The starting design is a small helical binder that rests its second, third and fourth helices against a ferredoxin from Spirochaetota. All structures here are predictions, and each verdict on binding is computed from them rather than measured.

Target sequence: MSFLNVNLNKCNQCGICASVCPAQALDNPKAPLQNQKKLDHFPVLSSGQAEEFLRSRRSIRVYEDKKIPNNTLSKLLDMGRFAETGGNSQSVSYLVVSKKEILQQLSEMTLTWMEQEIEKGTGWVQLYKGFVKNCRTTGEDLILRGVPHLIFGKAQKAFPLGRENTVLSFSYIELYATSLGLGTCWAGFVENAGRSGYEPMRKILGMDENEVLTGALMAGFPKYRYHRLPDRNPLSIRWID

Starting binder sequence: SKEEVLERVKQIVEQAKKEGTSLDELVNQIYKFKEENGYDGDVDVIEKAFDLMQQEFGQELYDWMNQ

Co-folded model of the target and the binder:
Amino acid sequence: MSFLNVNLNKCNQCGICASVCPAQALDNPKAPLQNQKKLDHFPVLSSGQAEEFLRSRRSIRVYEDKKIPNNTLSKLLDMGRFAETGGNSQSVSYLVVSKKEILQQLSEMTLTWMEQEIEKGTGWVQLYKGFVKNCRTTGEDLILRGVPHLIFGKAQKAFPLGRENTVLSFSYIELYATSLGLGTCWAGFVENAGRSGYEPMRKILGMDENEVLTGALMAGFPKYRYHRLPDRNPLSIRWID
Amino acid sequence: SKEEVLERVKQIVEQAKKEGTSLDELVNQIYKFKEENGYDGDVDVIEKAFDLMQQEFGQELYDWMNQ
């Protein structure tokens, strides 16, 4: 859900892109030189190119029915392991669902979970009563919108930074996706159901009792192309001099 | 219009912050207003409502959503 990913929009502000963060190059003695990519020169994007690239990532909610080749998905996800992790833990793994029947069941389970939350009479899901009613009356899949791939982050339950590492990892994945001609969007409803520990979802995904879901990302080929870069709220700074 | 609904939602959120309205009550007020105006299922209005709530409540919203 995009409002729960407002924290992902913080990644658009931090300049934590790996290309400009010298701390990753300086203090990672656990990354053997033999596995490192040698650079002949410092890789440079102009500030204009970098701005366009960073601003070009948009949440894509309408996808072609075409599946992404597995080697391209692997290439996409592999970029996520270069994101910063807490204590260099590399604690997040991925679970990719591409089977249409399972995606449909995940959508239905998520909608059922939302109905259970609404029945409680409190909480943020109350604002979605009308959305849930629309899903039920039309039969339209507004949870996953027929996306060809759903990528879950997962981590050990006992590890406290699994969610944060997923957020950082998915930020890399989403940015890289644009260079591959791919679109992504956080699946916020599915993510929230998964993070609540909703047992039907855990069961269909074959989750180990010691694992938790830490994020959910839709991926596919965008059906539409956008010709404008959207703007955001003005910068808010308080300086302490 | 949707623009008028969004402006009214903004006013509801701002007034709730001023009055100390609980987030549970605020969400119910926004839902009721949207329903009365034919926008109860409109995801764009819902998303804008959460953006406005984030602007006014900040960390309080996050904590409430994750309790």

The binder's Val27, Ile30, Ile46 and Phe50 gather around the target's Leu127, while its Phe50, Trp64 and Met65 meet the target's Trp124. At one edge, binder Asp24 hydrogen bonds to the backbone of target Gly123. At the other, binder Asp40 and Val43 touch target Gly130 and Phe131, respectively. Each variant is built from and compared with the best design so far, called the baseline. Substitutions are always in the binder.

What happens on changing glycine 41 to serine, valine 43 to leucine and tryptophan 64 to phenylalanine? The variant is expected to be a much weaker binder. In the baseline, Gly41 sits in a loop grazing the target, Val43 lies against target Phe131, and Trp64 covers target Gly123 and Trp124. The variant has no reliable pose, so its contacts cannot show which substitution matters.

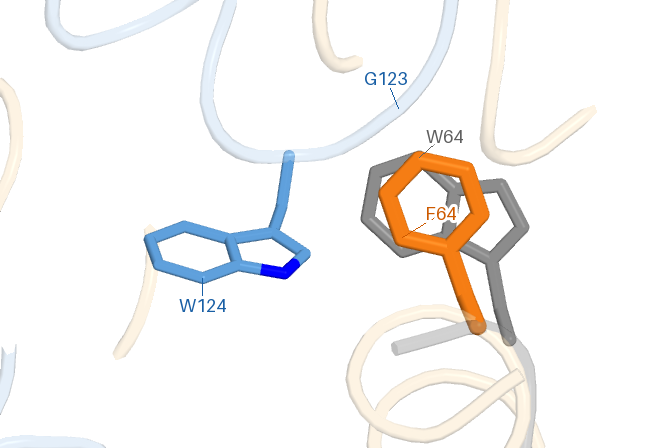
Tryptophan 64 to phenylalanine near target Gly123 and Trp124, overlaid on the baseline pose, with the old side chain gray, the new one orange and the target blue. In every panel, a dashed line is a polar contact in that particular model; only those that persist from model to model count as bonds in the text.

Suppose valine 43 to leucine and tryptophan 64 to phenylalanine come with asparagine 28 to leucine instead? This is strongly disfavored by the calculation. Asn28, on helix 2, only brushes target Gly121 and Gln126. Leucine offers more nonpolar surface there, but no dependable complex emerges to show whether it is used.

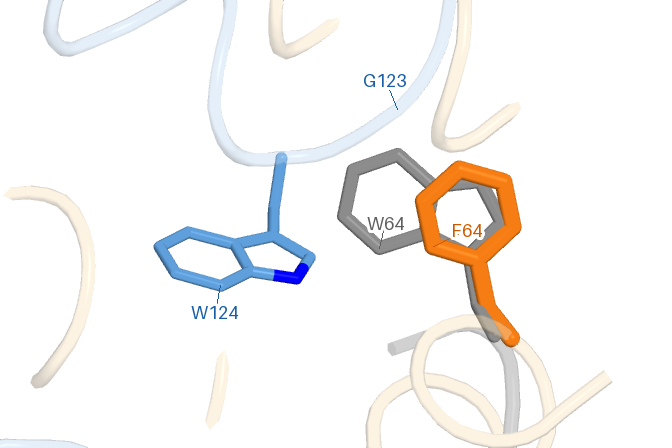
Tryptophan 64 to phenylalanine beside target Gly123 and Trp124, placed on the baseline pose.

How about isoleucine 30 to alanine, tyrosine 31 to arginine, aspartate 40 to methionine and glutamine 55 to methionine? The set is computed to be very unfavorable, and its placement is uncertain. Alanine would withdraw much of Ile30's surface from target Leu127, and arginine would put a positive charge where Tyr31 meets target Lys129. Either might hurt, as might losing Asp40 beside target Gly130. Gln55 hardly reaches the target.

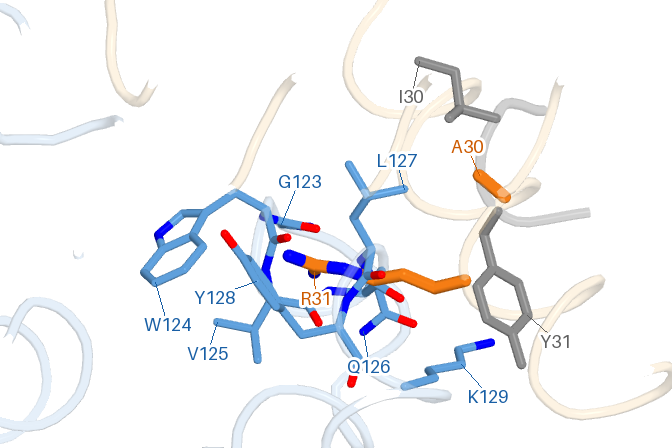
Tyrosine 31 to arginine and isoleucine 30 to alanine, overlaid on the baseline pose by target Gly123 through Lys129.

What follows from asparagine 28 to glutamine, glycine 41 to serine, leucine 61 to phenylalanine and tryptophan 64 to phenylalanine? Much weaker binding is predicted. Of the original residues, only Trp64 sits firmly on the target, and Leu61 makes no lasting contact. Without a trustworthy pose, the cause remains open.

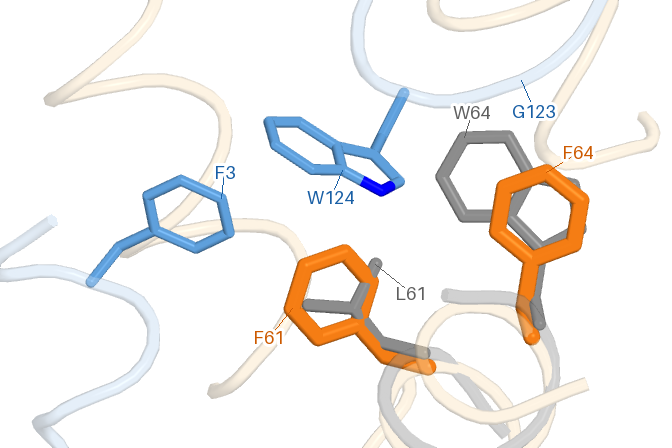
Tryptophan 64 and leucine 61, each changed to phenylalanine, on the baseline pose with target Phe3, Gly123 and Trp124.

How does the binder take tyrosine 31 to leucine, phenylalanine 50 to tyrosine and aspartate 51 to arginine? The calculation heavily disfavors the variant and finds no settled pose. Phe50, on helix 3, touches target Trp124, Leu127 and Tyr128, where an added hydroxyl could be costly to bury. Yet Tyr31, against target Lys129, also changes, and the charge reverses at position 51, outside the steady contacts.

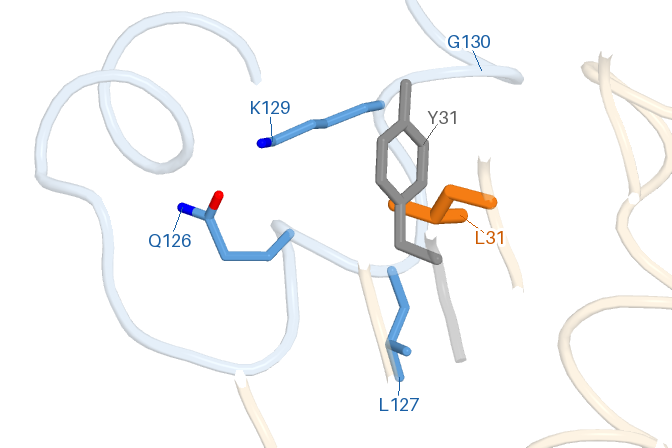
Tyrosine 31 to leucine, with target Gln126, Leu127, Lys129 and Gly130.

What of aspartate 40 to asparagine, valine 43 to isoleucine and aspartate 51 to asparagine? This variant is expected to be a weaker binder. Asn40 still touches target Gly130, and position 51 stays off the interface. Ile43 extends beyond target Phe131 to Tyr128 and Phe189. The added contacts do not explain the decline, though removing two negative charges may contribute.

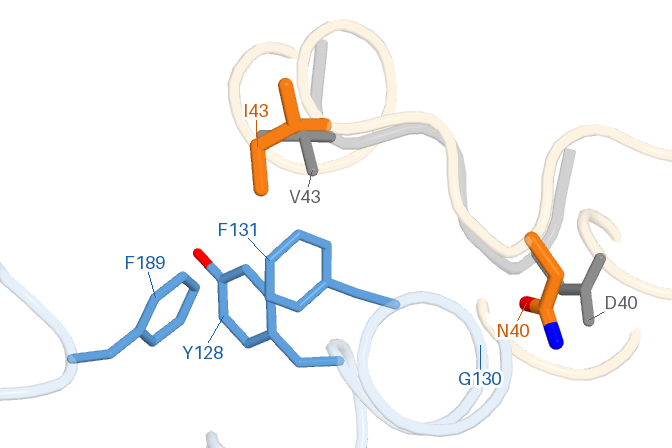
Valine 43 to isoleucine and aspartate 40 to asparagine, with target Tyr128, Gly130, Phe131 and Phe189.

Where do tyrosine 31 to glutamine, glutamate 47 to asparagine and phenylalanine 50 to methionine lead? They are computed to be favorable, and all three enter the baseline. Gln31 keeps the contact with target Lys129, while Asn47 gives up glutamate's faint touch on target Arg61. Met50 retains only target Leu127, and Val43 loosens from target Phe131. Meanwhile, Asp40 gains a hydrogen bond to the backbone of target Gly130. That bond may offset the lost packing, but no single substitution can be credited.

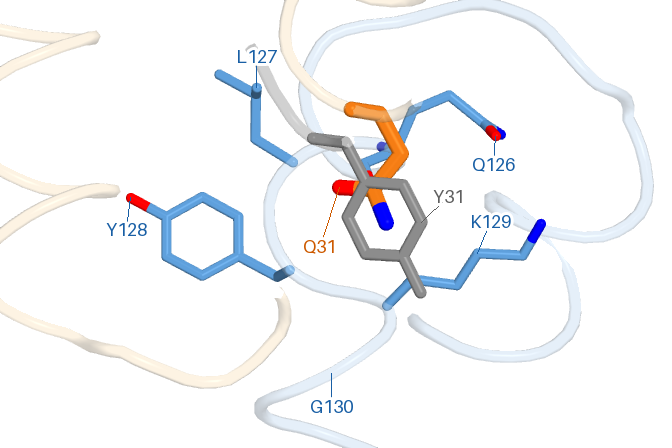
Tyrosine 31 to glutamine beside target Gln126 through Gly130.

From here, what comes of valine 27 to isoleucine, isoleucine 30 to valine, glycine 41 to asparagine and tryptophan 64 to valine? Predicted binding falls sharply. Ile27 adds target Gly123 and Trp124 to its contacts, Val30 holds target Leu127, and Asn41 settles against target Gly130 and Asn134. However, Val64 loses steady contact altogether, and Asp24 stops resting on target Thr122. Valine may be too short to replace an aromatic ring on helix 4.

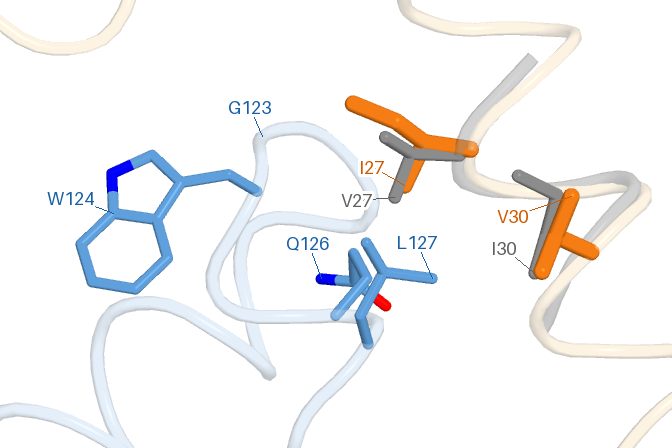
Valine 27 to isoleucine and isoleucine 30 to valine, with target Gly123, Trp124, Gln126 and Leu127.

And valine 27 to tryptophan, lysine 34 to methionine and glycine 41 to leucine? These are strongly disfavored by the calculation, with no convincing pose. Tryptophan may crowd the space Val27 fills against target Gln126 and Leu127. Methionine also lacks the amino group with which the baseline's Lys34 can hydrogen bond to the backbone of target Leu127.

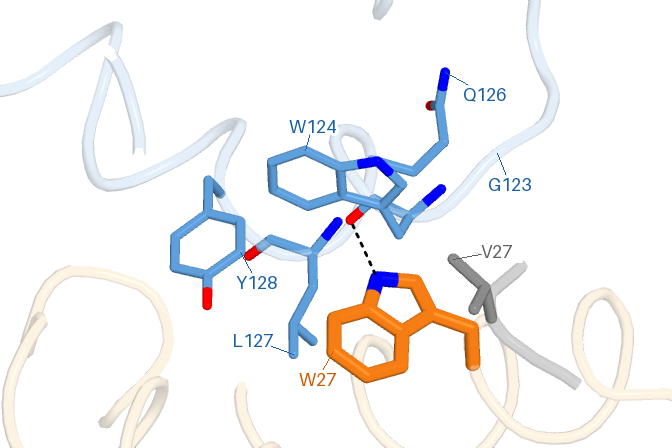
Valine 27 to tryptophan among target Gly123, Trp124, Gln126, Leu127 and Tyr128.

What about asparagine 28 to leucine, valine 43 to leucine, methionine 50 to phenylalanine and tryptophan 64 to phenylalanine? The result is expected to be a stronger binder and becomes the baseline. Leu28 now rests on target Gln126, and Leu43 on target Tyr128 and Phe131. Phe50 regains target Trp124 and Tyr128, Phe64 keeps tryptophan's partners, and Gln31 reaches target Leu127. Fuller nonpolar packing plausibly helps.

This variant differs from the second only in having Gln31 and Asn47. One or both therefore change how the same three substitutions fare.

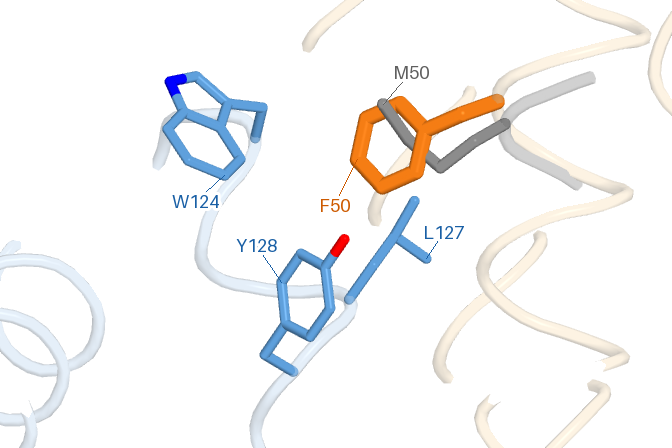
Methionine 50 to phenylalanine against target Trp124, Leu127 and Tyr128.

What is the effect of lysine 34 to arginine, glutamate 35 to valine, aspartate 40 to alanine and leucine 43 to methionine? It is computed to be highly unfavorable, leaving the pose unresolved. Alanine cannot supply Asp40's side-chain hydrogen bond to target Gly130, and arginine may not reproduce Lys34's geometry. Leu43's aromatic contacts are also at stake, whereas Glu35 only skims target Lys129.

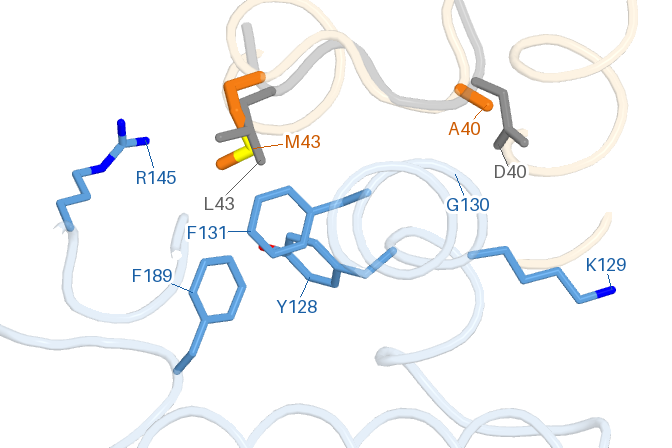
Aspartate 40 to alanine and leucine 43 to methionine, on the baseline pose near target Tyr128 through Phe131, Arg145 and Phe189.

How do aspartate 40 to glutamate, glycine 41 to asparagine and tyrosine 62 to asparagine fare? A far weaker binder is expected, with no secure placement. Glutamate keeps the charge but may overshoot target Gly130, and replacing glycine restricts the shapes the loop can adopt. Tyr62 has no steady target contact, so any effect there is probably indirect.

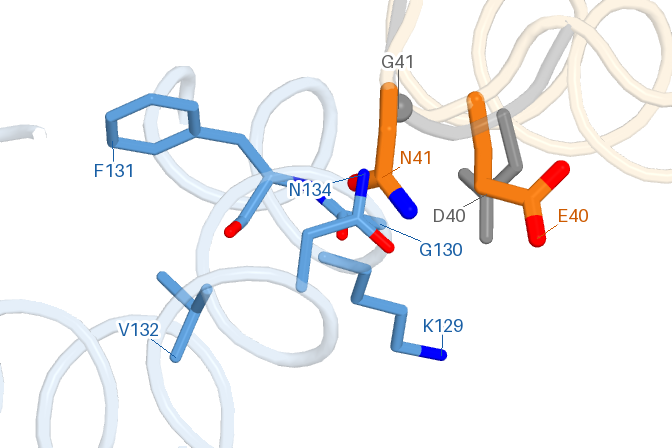
Aspartate 40 to glutamate and glycine 41 to asparagine, overlaid on the baseline pose by target Lys129 through Val132 and Asn134.

What if the substitutions are leucine 28 to glutamine, glutamine 31 to tyrosine, glycine 41 to serine and leucine 52 to phenylalanine? The calculation disfavors them. Gln28 only grazes target Gln126, Tyr31 meets target Lys129 instead of Leu127, and Lys34 loses its backbone hydrogen bond. Ser41 gains target Asn134, while position 52 stays clear. Together, these shifts suggest a looser hold by helix 2.

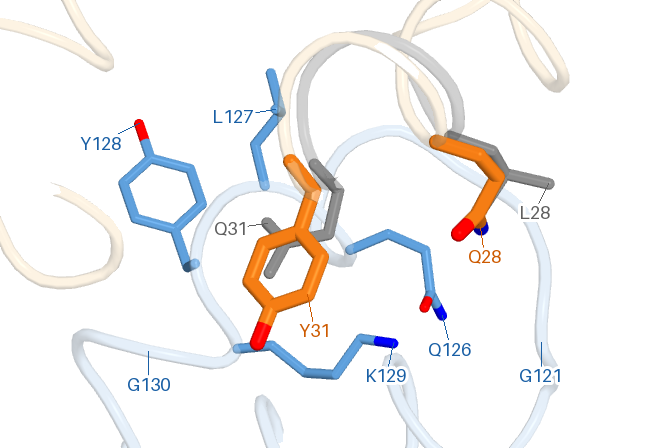
Glutamine 31 to tyrosine and leucine 28 to glutamine, with target Gly121 and Gln126 through Gly130.

What results from lysine 34 to isoleucine, aspartate 40 to tyrosine, glycine 41 to asparagine and isoleucine 46 to methionine? The combination is computed to be very unfavorable and yields no credible pose. It replaces the residues bonding to the backbone of target Leu127 and Gly130, a plausible cost. It also alters Ile46, which fits against target Leu127 and Tyr128.

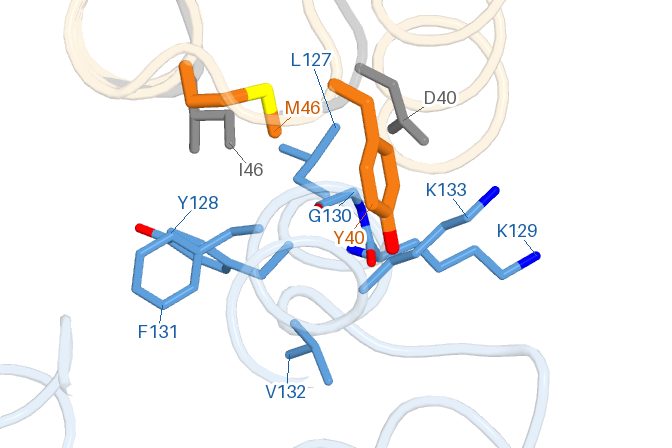
Aspartate 40 to tyrosine and isoleucine 46 to methionine, placed on the baseline pose along target Leu127 through Lys133.

How does the interface respond to valine 27 to glutamate, lysine 34 to glutamate and glycine 41 to aspartate? Binding is expected to be much weaker, and the pose is indeterminate. Glutamate 27 would press a charge against target Leu127, while glutamate 34 cannot normally donate a hydrogen bond to a backbone carbonyl.

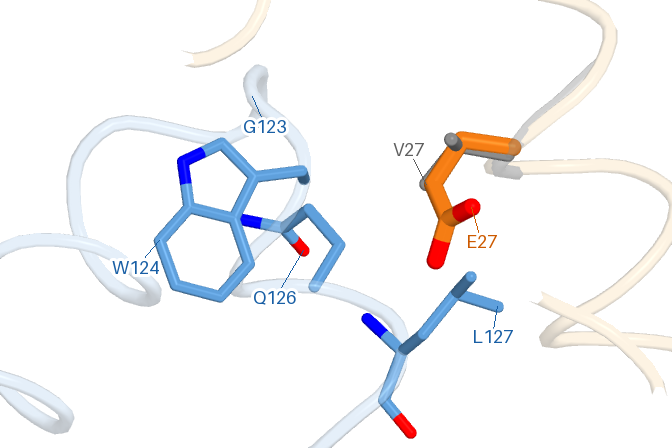
Valine 27 to glutamate, overlaid on the baseline pose with target Gly123, Trp124, Gln126 and Leu127.

What happens with aspartate 24 to asparagine, leucine 28 to tyrosine, lysine 34 to isoleucine and glutamate 35 to leucine? The variant is heavily disfavored by the calculation and cannot be placed reliably. These helix 2 changes remove Lys34's bond and may disturb both Asp24's bond to target Gly123 and the fit at target Gln126.

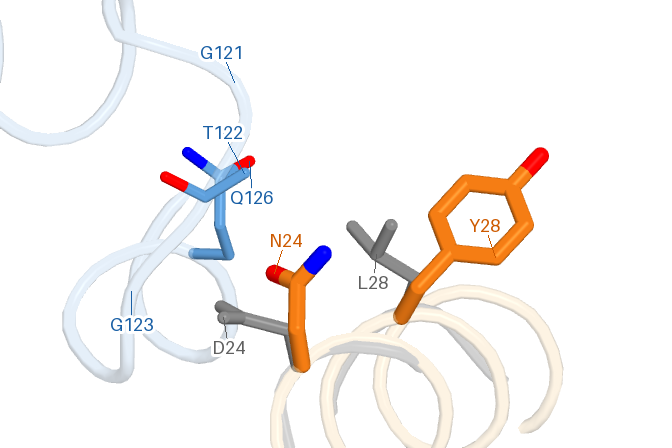
Leucine 28 to tyrosine and aspartate 24 to asparagine, on the baseline pose near target Gly121, Thr122, Gly123 and Gln126.

The best design is the tenth variant, with a confidently modelled interface and much stronger predicted binding than the start. It carries Leu28, Gln31, Leu43, Asn47 and Phe64, with the original Phe50 restored.

Final binder sequence: SKEEVLERVKQIVEQAKKEGTSLDELVLQIQKFKEENGYDGDLDVINKAFDLMQQEFGQELYDFMNQ

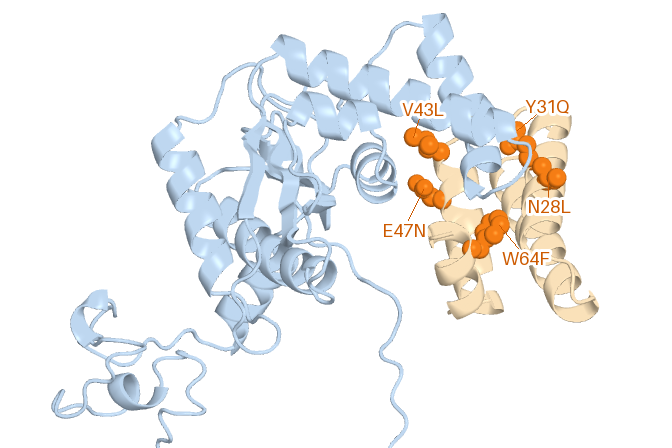
The final complex, with the target pale blue, the binder pale orange and side chains that differ from the start as orange spheres.

For this target, the predictions favor a nonpolar cradle around its Trp124, Leu127, Tyr128 and Phe131. The binder supplies aliphatic Val27, Ile30, Leu43 and Ile46, aromatic rings at 50 and 64, and Met65 against target Trp124. Leu28 and Gln31 complete the fit along target Gln126 and Leu127. At the rim, binder Asp24, Lys34 and Asp40 hydrogen bond to the backbone of target Gly123, Leu127 and Gly130, respectively.

The predictions disfavor variants that replace those three polar residues or Gly41, put bulk or charge at 27, or shrink 30 or cut 64 down to valine. Because substitutions always come in groups, these are patterns to follow with caution, and extra contacts alone do not ensure stronger predicted binding.